Researcher: The target is an Ecp2 effector protein domain-containing protein from Aspergillus, possibly just one domain of it: MRLSLITLFAAPFAAMTSAHTVNCWGKALHPEKNDLETIIRYVNKRIAIAKEAGTWINEVIHPNSCVYIACVKDLAISVRACNIGKQTIRPSLQNVANTMNVILNDCTEEYDGKKVSGGVVDHPDGYQLIVQEDDTCKY

The starting antibody Fv, numbered sequentially along each chain, is: VH: EVQLQQSGAELVRAGSSVKMSCKASGYTFNSYLMNWVKQRPGQGLEWIGYIFPGNGYTKYNEKFKGKTTLTVDKSSSTAYMQLRSLTSEDSAVYFCARFDLNEELLSFDYWGQGTTLTVSS VL: DIQMTQTTSSLSASLGDRVTISCRASQDVSLFINWYQQKPDGTVSLLIYYAKRLASGVPSRFSGSGSGTDYSLTISNLEQEDIATYFCQQFDKSPATFGGGTKLEIK

This is the structural model for those sequences.
């Protein structure tokens, strides 16, 4: 059996779980691929500097709330992580960055002559990652 | 309100050492990198290094290794920079600056007022 | 080390002008550029981070642009308070390095 019958109980490693769900819903989610890549590059720099300094970054997400990973006015794109559960969760920024790459890898398509990449991931660690066009970003 | 308050101007003799301070307030001291920057007249700005107060880790610009020691006192939210074996080349204004890792700025978002060091022969 | 070059060390302009300050990196820094303002009293503050993003409280007449090795800071509608020296800074690779600065004066 390629994946044993096991759903992992808060497993520390990604052992072939199929728990994340990807929806590349395109109706309001046509952020440009290059803009998502720009956000991922910046997030990866944050992670790298933290590692250099001997630390890491957790995103603290309270129940029924979201945090912005990025909200970029001049690109009109945002990335949010929303807690869909009842308990505060603290995913690492690396875990969140890996989920952003799921969107980049699975949801990139041609739309109106442009490459776009956006959508929603329901992550098994209890958050929903949302990559979308967003004209509400302040800076 | 984030503030970085630096110690006062220093006049010291060549060959000696000096230790200057940067007292932080208005934020969680242990969660941000504290950097030091040198400004000589007409020389622009040079990055010296940082300390992460959360774990005490330091990183130095190679140009300043052996010259500089960065420390913190977490209980007083104060960062220190010691310069040793002073020469006239060390006469400068020295800034402390917070590097923001937590809010997406990845920049020196707050600076102290600077400490002027004058090294006399 | 990545060298940051601001070829214009001093610039004079009139109130209301549009001013562009250039910064060149010795290698591609992938938008990892910040801009700082140093007032005549020595006070330093962040203006622009990640090449193009305004820091909180910075007037919208400031903007950043560029990519690769070539970056610019633009001030539209120049005001008296904009008298300062402007520094670019890369944070792509350690050590962080700064441009030599561009001093802006009002005619």
């Amino acid at each position: 059996m390629r994946l044993s019958l096991i759903t992992l109980f808060a497993a520390p490693f990604a052992a072939m779980t199929s728990a994340h769900t990807v929806n590349c819903w395109g109706k309001a989610l046509h952020p440009e691929k290059n803009d998502l890549e720009t956000i991922i590059r910046y997030v990866n720099k944050r992670i790298a500097i933290a590692k250099e300094a001997g630390t890491w970054i957790n995103e603290v997400i309270h129940p029924n709330s979201c945090v912005y990973i990025a909200c970029v006015k001049d690109l009109a794109i945002s990335v949010r992580a929303c807690n869909i559960g009842k308990q505060t969760i603290r995913p690492s920024l690396q875990n969140v960055a890996n989920t952003m790459n799921v969107i980049l890898n699975d949801c990139t398509e041609e739309y109106d002559g442009k490459k776009v990449s956006g959508g929603v991931v329901d992550h098994p660690d209890g958050y929903q990652l949302i990559v979308q066009e967003d004209d509400t970003c302040k800076y | 309100e984030v503030q970085l308050q630096q110690s006062g101007a220093e006049l010291v003799r060549a060959g000696s050492s000096v230790k200057m301070s940067c007292k932080a307030s208005g934020y969680t001291f242990n969660s941000y990198l504290m950097n030091w920057v040198k400004q000589r007249p007409g020389q622009g700005l040079e990055w010296i290094g940082y300390i992460f107060p959360g774990n005490g880790y330091t990183k130095y610009n190679e140009k300043f290794k052996g010259k500089t020691t960065l420390t913190v006192d977490k209980s007083s939210s104060t960062a220190y920079m010691q310069l040793r074996s002073l020469t006239s080349e060390d006469s400068a204004v020295y800034f402390c600056a917070r590097f923001d890792l937590n809010e997406e700025l990845l920049s020196f978002d707050y600076w102290g007022q600077g400490t002027t060091l004058t090294v006399s022969s | 080390d990545i060298q940051m070059t601001q070829t214009t060390s001093s610039l004079s302009a009139s109130l209301g002008d549009r001013v562009t300050i250039s910064c060149r990196a010795s290698q591609d820094v992938s938008l990892f550029i910040n801009w700082y303002q140093q007032k005549p009293d020595g006070t330093v503050s962040l203006l622009i981070y990640y090449a193009k993003r305004l820091a909180s409280g910075v007037p919208s007449r400031f903007s950043g642009s560029g990519s690769g090795t070539d970056y610019s800071l633009t001030i539209s509608n120049l005001e008296q308070e904009d008298i300062a020296t402007y520094f670019c800074q890369q944070f792509d690779k350690s050590p962080a390095t700064f441009g030599g600065g561009t001093k802006l004066e009002i005619k």

Modeller: Structures and outcomes are computed, not measured, with each effect reflecting how a prediction model rates the interface.

Researcher: What does VH F52I/L101I do?

Modeller: It ranks far lower than the starting design. In CDR-H2, VH F52 rests against target T55, whereas isoleucine meets A53. In CDR-H3, VH I101 keeps the backbone hydrogen bond to target R46 and the contact with I49 but loses A50. VH N55 also loses its hydrogen bond to target G54. The branched isoleucines may fit this surface poorly, though their effects cannot be separated.

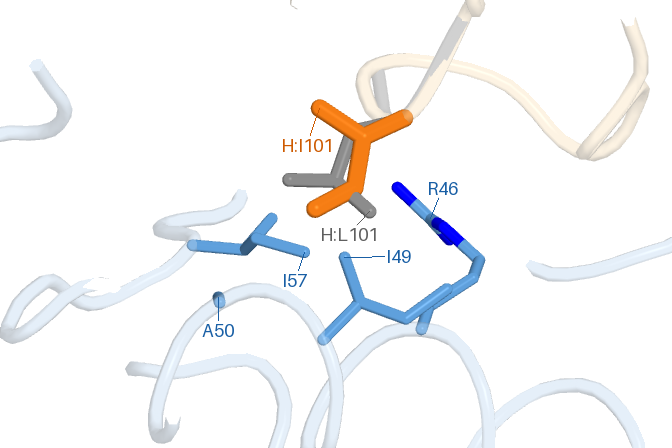
VH L101I, with the old side chain gray, the new one orange, and target R46, I49, A50 and I57 blue. Throughout, dashed lines are the polar contacts of just the one model drawn; some don't hold up in repeat predictions, and the text doesn't count them.

Researcher: How about VH S31N with VL L31S?

Modeller: The ranking is about the same, so the starting design remains the incumbent. Neither serine nor asparagine at VH 31 makes a lasting contact, and VL L31 only grazes target T38, a touch that serine gives up. Both positions seem peripheral.

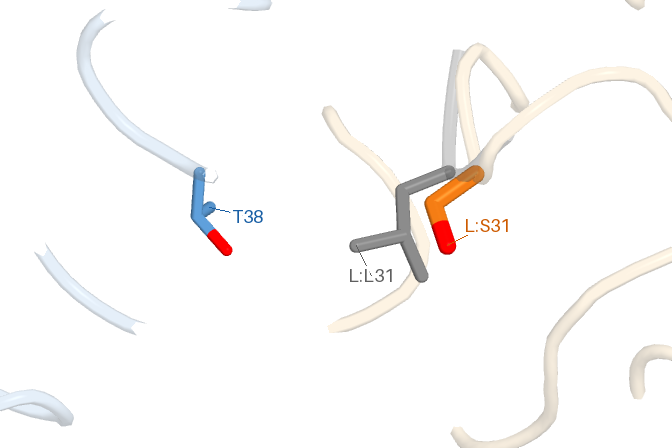
VL L31S beside target T38.

Researcher: And VH F52I/L106Y?

Modeller: That pair is predicted to destabilize the complex greatly. VH L106, in CDR-H3, lies against Y42, K45 and R46 on a target helix. Tyrosine may be too bulky there, but the variant cannot be placed reliably, and VH F52I could also be responsible.

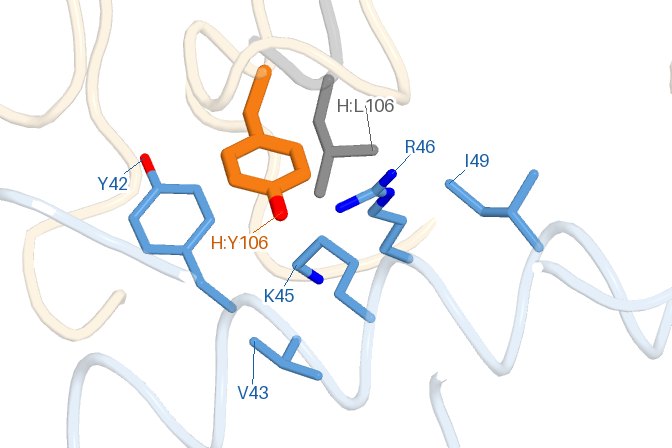
VH L106Y with target Y42, K45, R46 and I49.

Researcher: What happens with VH Y57E/K59R?

Modeller: It ranks level with the incumbent and is not kept. Glutamate at VH 57 touches target A53 as tyrosine does, and arginine at VH 59 preserves lysine's salt bridge to target E52. Either positive side chain appears to serve this part of CDR-H2.

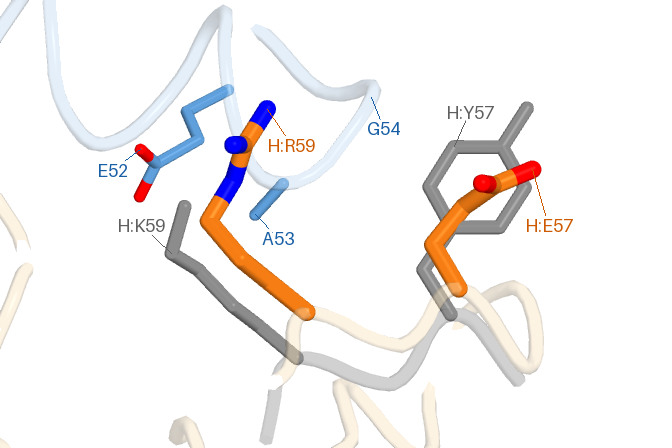
VH Y57E/K59R near target E52, A53 and G54.

Researcher: What about VH L101R/L106V?

Modeller: This round ranks far lower. The original leucines cover the target helix from Y42 to A50, and the variant has no dependable modelled arrangement. Plausibly, arginine brings an unwelcome positive charge near target R46, while valine is too short to fill leucine's place.

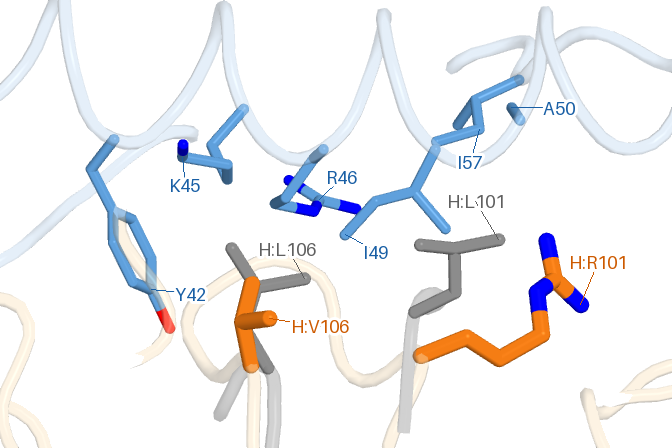
VH L101R/L106V with target Y42, K45, R46, I49 and A50.

Researcher: How does VH L101E with VL Y50H fare?

Modeller: A large destabilization is predicted, again with the geometry uncertain. In the incumbent, VL Y50 of CDR-L2 lies against target T38 and Y42 and hydrogen-bonds to the T38 backbone. Histidine may not reach as far, and glutamate at VH 101 would put a charge against nonpolar target I49 and A50.

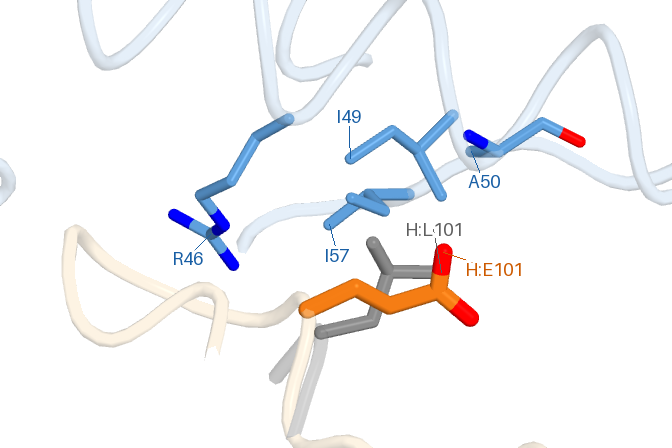
VH L101E, laid onto the incumbent's pose, with target R46, I49, A50 and I57.

Researcher: What comes of VH F52L/F99I with VL Y50F?

Modeller: It ranks much lower. VH L52 still reaches target T55 and adds A53, but VH I99 in CDR-H3 loses phenylalanine's contact with target I49. VL F50 retains the ring contacts yet lacks the hydroxyl that bonds to the target T38 backbone. A new backbone hydrogen bond from VH E103 to target R46 apparently fails to compensate.

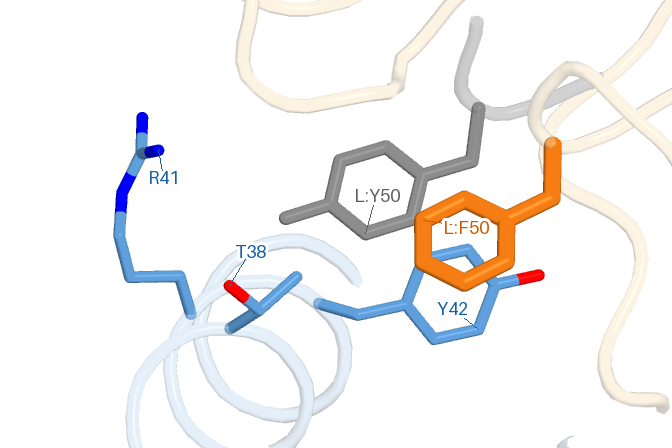
VL Y50F beside target T38, R41 and Y42.

Researcher: And VL F32Y/Y50N?

Modeller: This ranks lower than the incumbent. VL Y32, in CDR-L1, keeps its contacts with target Y42 and K45 and adds a hydrogen bond to the R41 backbone, while VL S30 also bonds to target R41. VL N50 still touches target Y42 but loses T38 entirely, which may outweigh those gains.

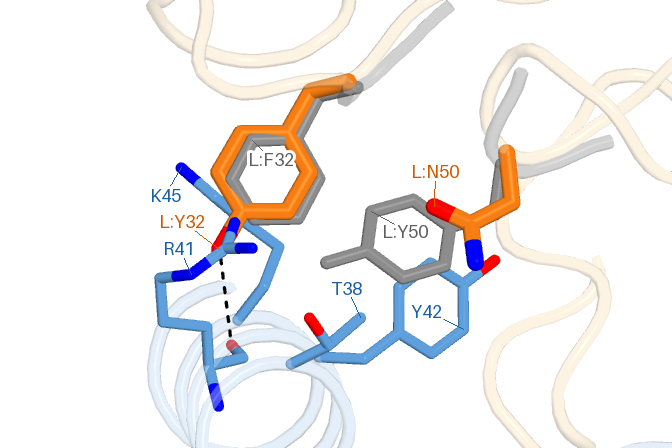
VL F32Y/Y50N with target T38, R41, Y42 and K45.

Researcher: What does VH E104N/L105P do?

Modeller: It is predicted to stabilize the complex and becomes the incumbent. Both original CDR-H3 residues hydrogen-bond to target Y42 through their backbones. VH P105 keeps its bond and also nestles against target Y42 and R46, and VL F91 gains contact with target Y42. Meanwhile, VH N104 has no lasting contact and VH N102 loses its bond to target R46. Proline may stiffen the loop in a useful shape, though removing the glutamate could also matter.

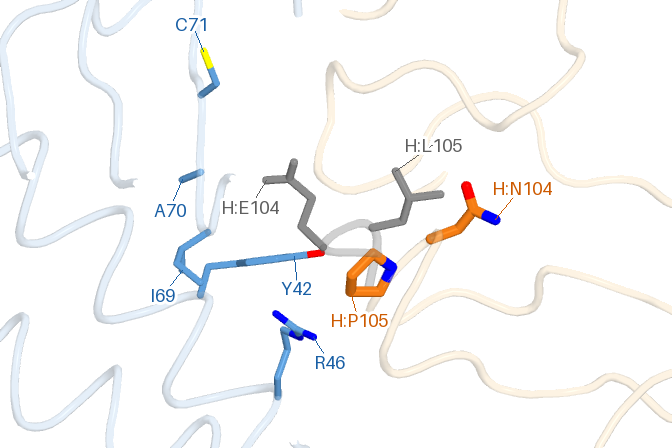
VH E104N/L105P near target Y42, R46 and I69.

Researcher: On that background, what about VH Y57K/E103S?

Modeller: It ranks higher, and both mutations carry forward. VH Y57 leans on target E52 and A53; lysine keeps A53 and hydrogen-bonds to the E52 backbone. VH S103 just brushes target R46, where glutamate has no stable contact. The backbones of VH N102 and N104 now bond to target R46, and that of VH L106 to target Y42, while VH P105 loses its contacts. The gain could come from this loop adjustment or from placing lysine near an acidic residue.

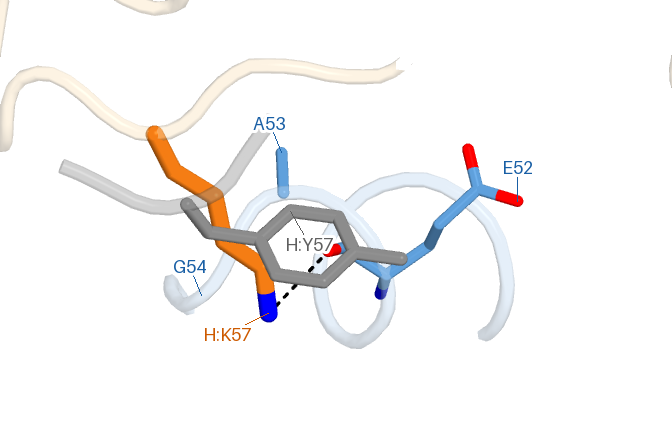
VH Y57K beside target E52, A53 and G54.

Researcher: How about VH L101F/N102Q with VL A96W?

Modeller: The combination ranks higher and takes over as the incumbent. VH F101 gives up leucine's backbone bond to target R46 but keeps I49 and A50 and extends to T55 and I57. VH Q102 retains the backbone bond to target R46, although VH N104 loses its own. In CDR-L3, VL W96 reaches target I49, which alanine does not. Larger aromatic side chains probably cover this mostly nonpolar patch more fully, but no mutation is isolated.

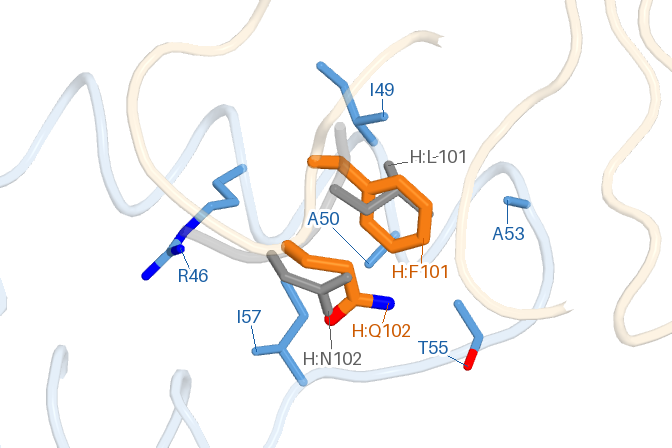
VH L101F/N102Q with target R46, I49, A50, T55 and I57.

Researcher: What follows from VH F99A with VL D92N?

Modeller: The prediction is a strongly destabilized complex. Alanine removes the VH F99 ring from target I49. Neutral VL N92, in CDR-L3, keeps the backbone hydrogen bond to target K45 but cannot form aspartate's salt bridge. Either loss could account for the drop.

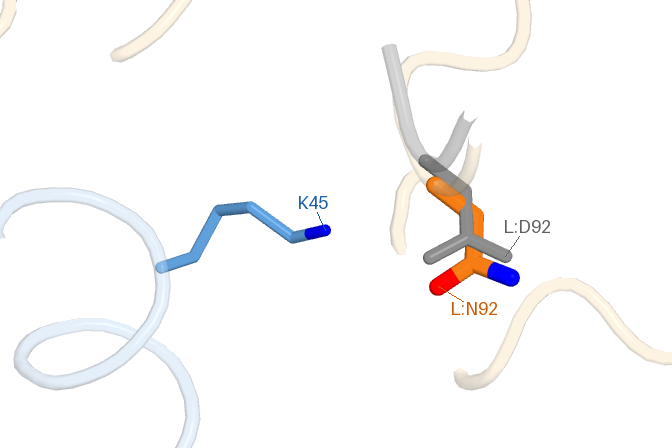
VL D92N beside target K45.

Researcher: And VH Y50R/L106R?

Modeller: It ranks far lower. In CDR-H2, VH R50 swaps tyrosine's hydrogen bond to target E52 for a salt bridge, but VH R106 loses leucine's hold on target Y42, K45, R46 and I49. The antibody shifts, breaking the bond from VL Y50 to target T38, among other contacts. Repulsion between VH R106 and target K45 and R46 is a reasonable inference.

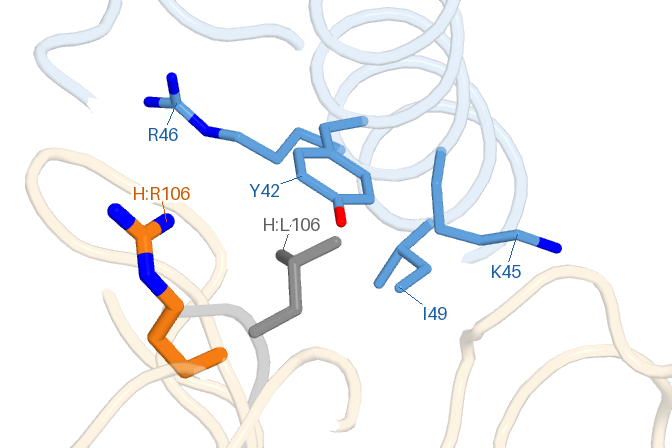
VH L106R with target Y42, K45, R46 and I49.

Researcher: What about VH F52D/F101V with VL F32L?

Modeller: These are predicted to destabilize the complex severely, so the incumbent stands. VH F52 covers target A53 and T55, VH F101 the patch around target I49, and VL F32 target R41, Y42 and K45. Smaller replacements probably sacrifice that coverage, but the variant's placement is too uncertain to show which contacts go.

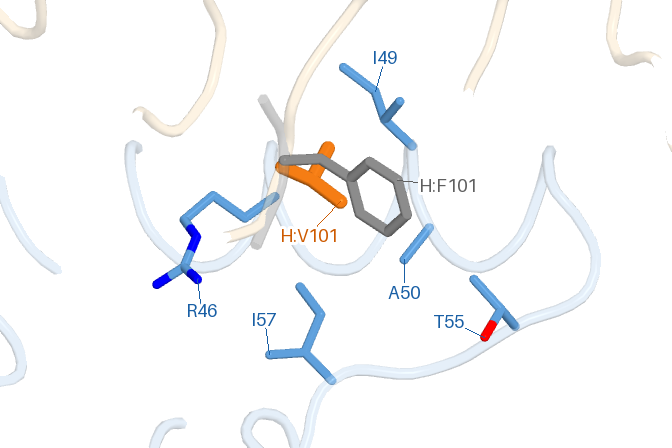
VH F101V with target R46, I49, A50, T55 and I57.

Researcher: Which design is best overall?

Modeller: The one carrying VH Y57K/L101F/N102Q/E103S/E104N/L105P and VL A96W. It ranks far higher than the start, and its interface is confidently predicted. Its sequence is: VH: EVQLQQSGAELVRAGSSVKMSCKASGYTFNSYLMNWVKQRPGQGLEWIGYIFPGNGKTKYNEKFKGKTTLTVDKSSSTAYMQLRSLTSEDSAVYFCARFDFQSNPLSFDYWGQGTTLTVSS VL: DIQMTQTTSSLSASLGDRVTISCRASQDVSLFINWYQQKPDGTVSLLIYYAKRLASGVPSRFSGSGSGTDYSLTISNLEQEDIATYFCQQFDKSPWTFGGGTKLEIK

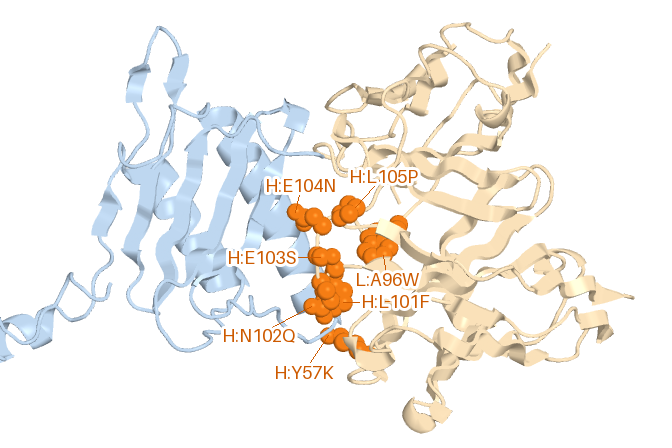
The whole final complex, with the target pale blue, the binder pale orange, and side chains that differ from the start as orange spheres.

Researcher: What does this target want from a binder?

Modeller: The predictions favor broad nonpolar coverage of the target helix and the loop after it, although every round combines mutations, so individual preferences are inferred. That means aromatic side chains at VH 99, VH 101 and VL 96 around target I49, phenylalanine at VH 52 by target T55, and leucine at VH 106 with an aromatic VL 32 against target Y42 and K45.

Around that core, they favor matched polar partners: tyrosine at VL 50 for the target T38 backbone, aspartate at VL 92 for target K45, and positive side chains at VH 57 and 59 near target E52. The preferred CDR-H3 has neutral residues at VH 103 and 104 and proline at 105, while position 31 of either antibody chain seems tolerant.

They disfavor charge at VH 101 or 106, replacing the VH 106 leucine, and shrinking the aromatic side chains. An added hydrogen bond or salt bridge does not rescue the variants that give up core packing or the bond to target T38.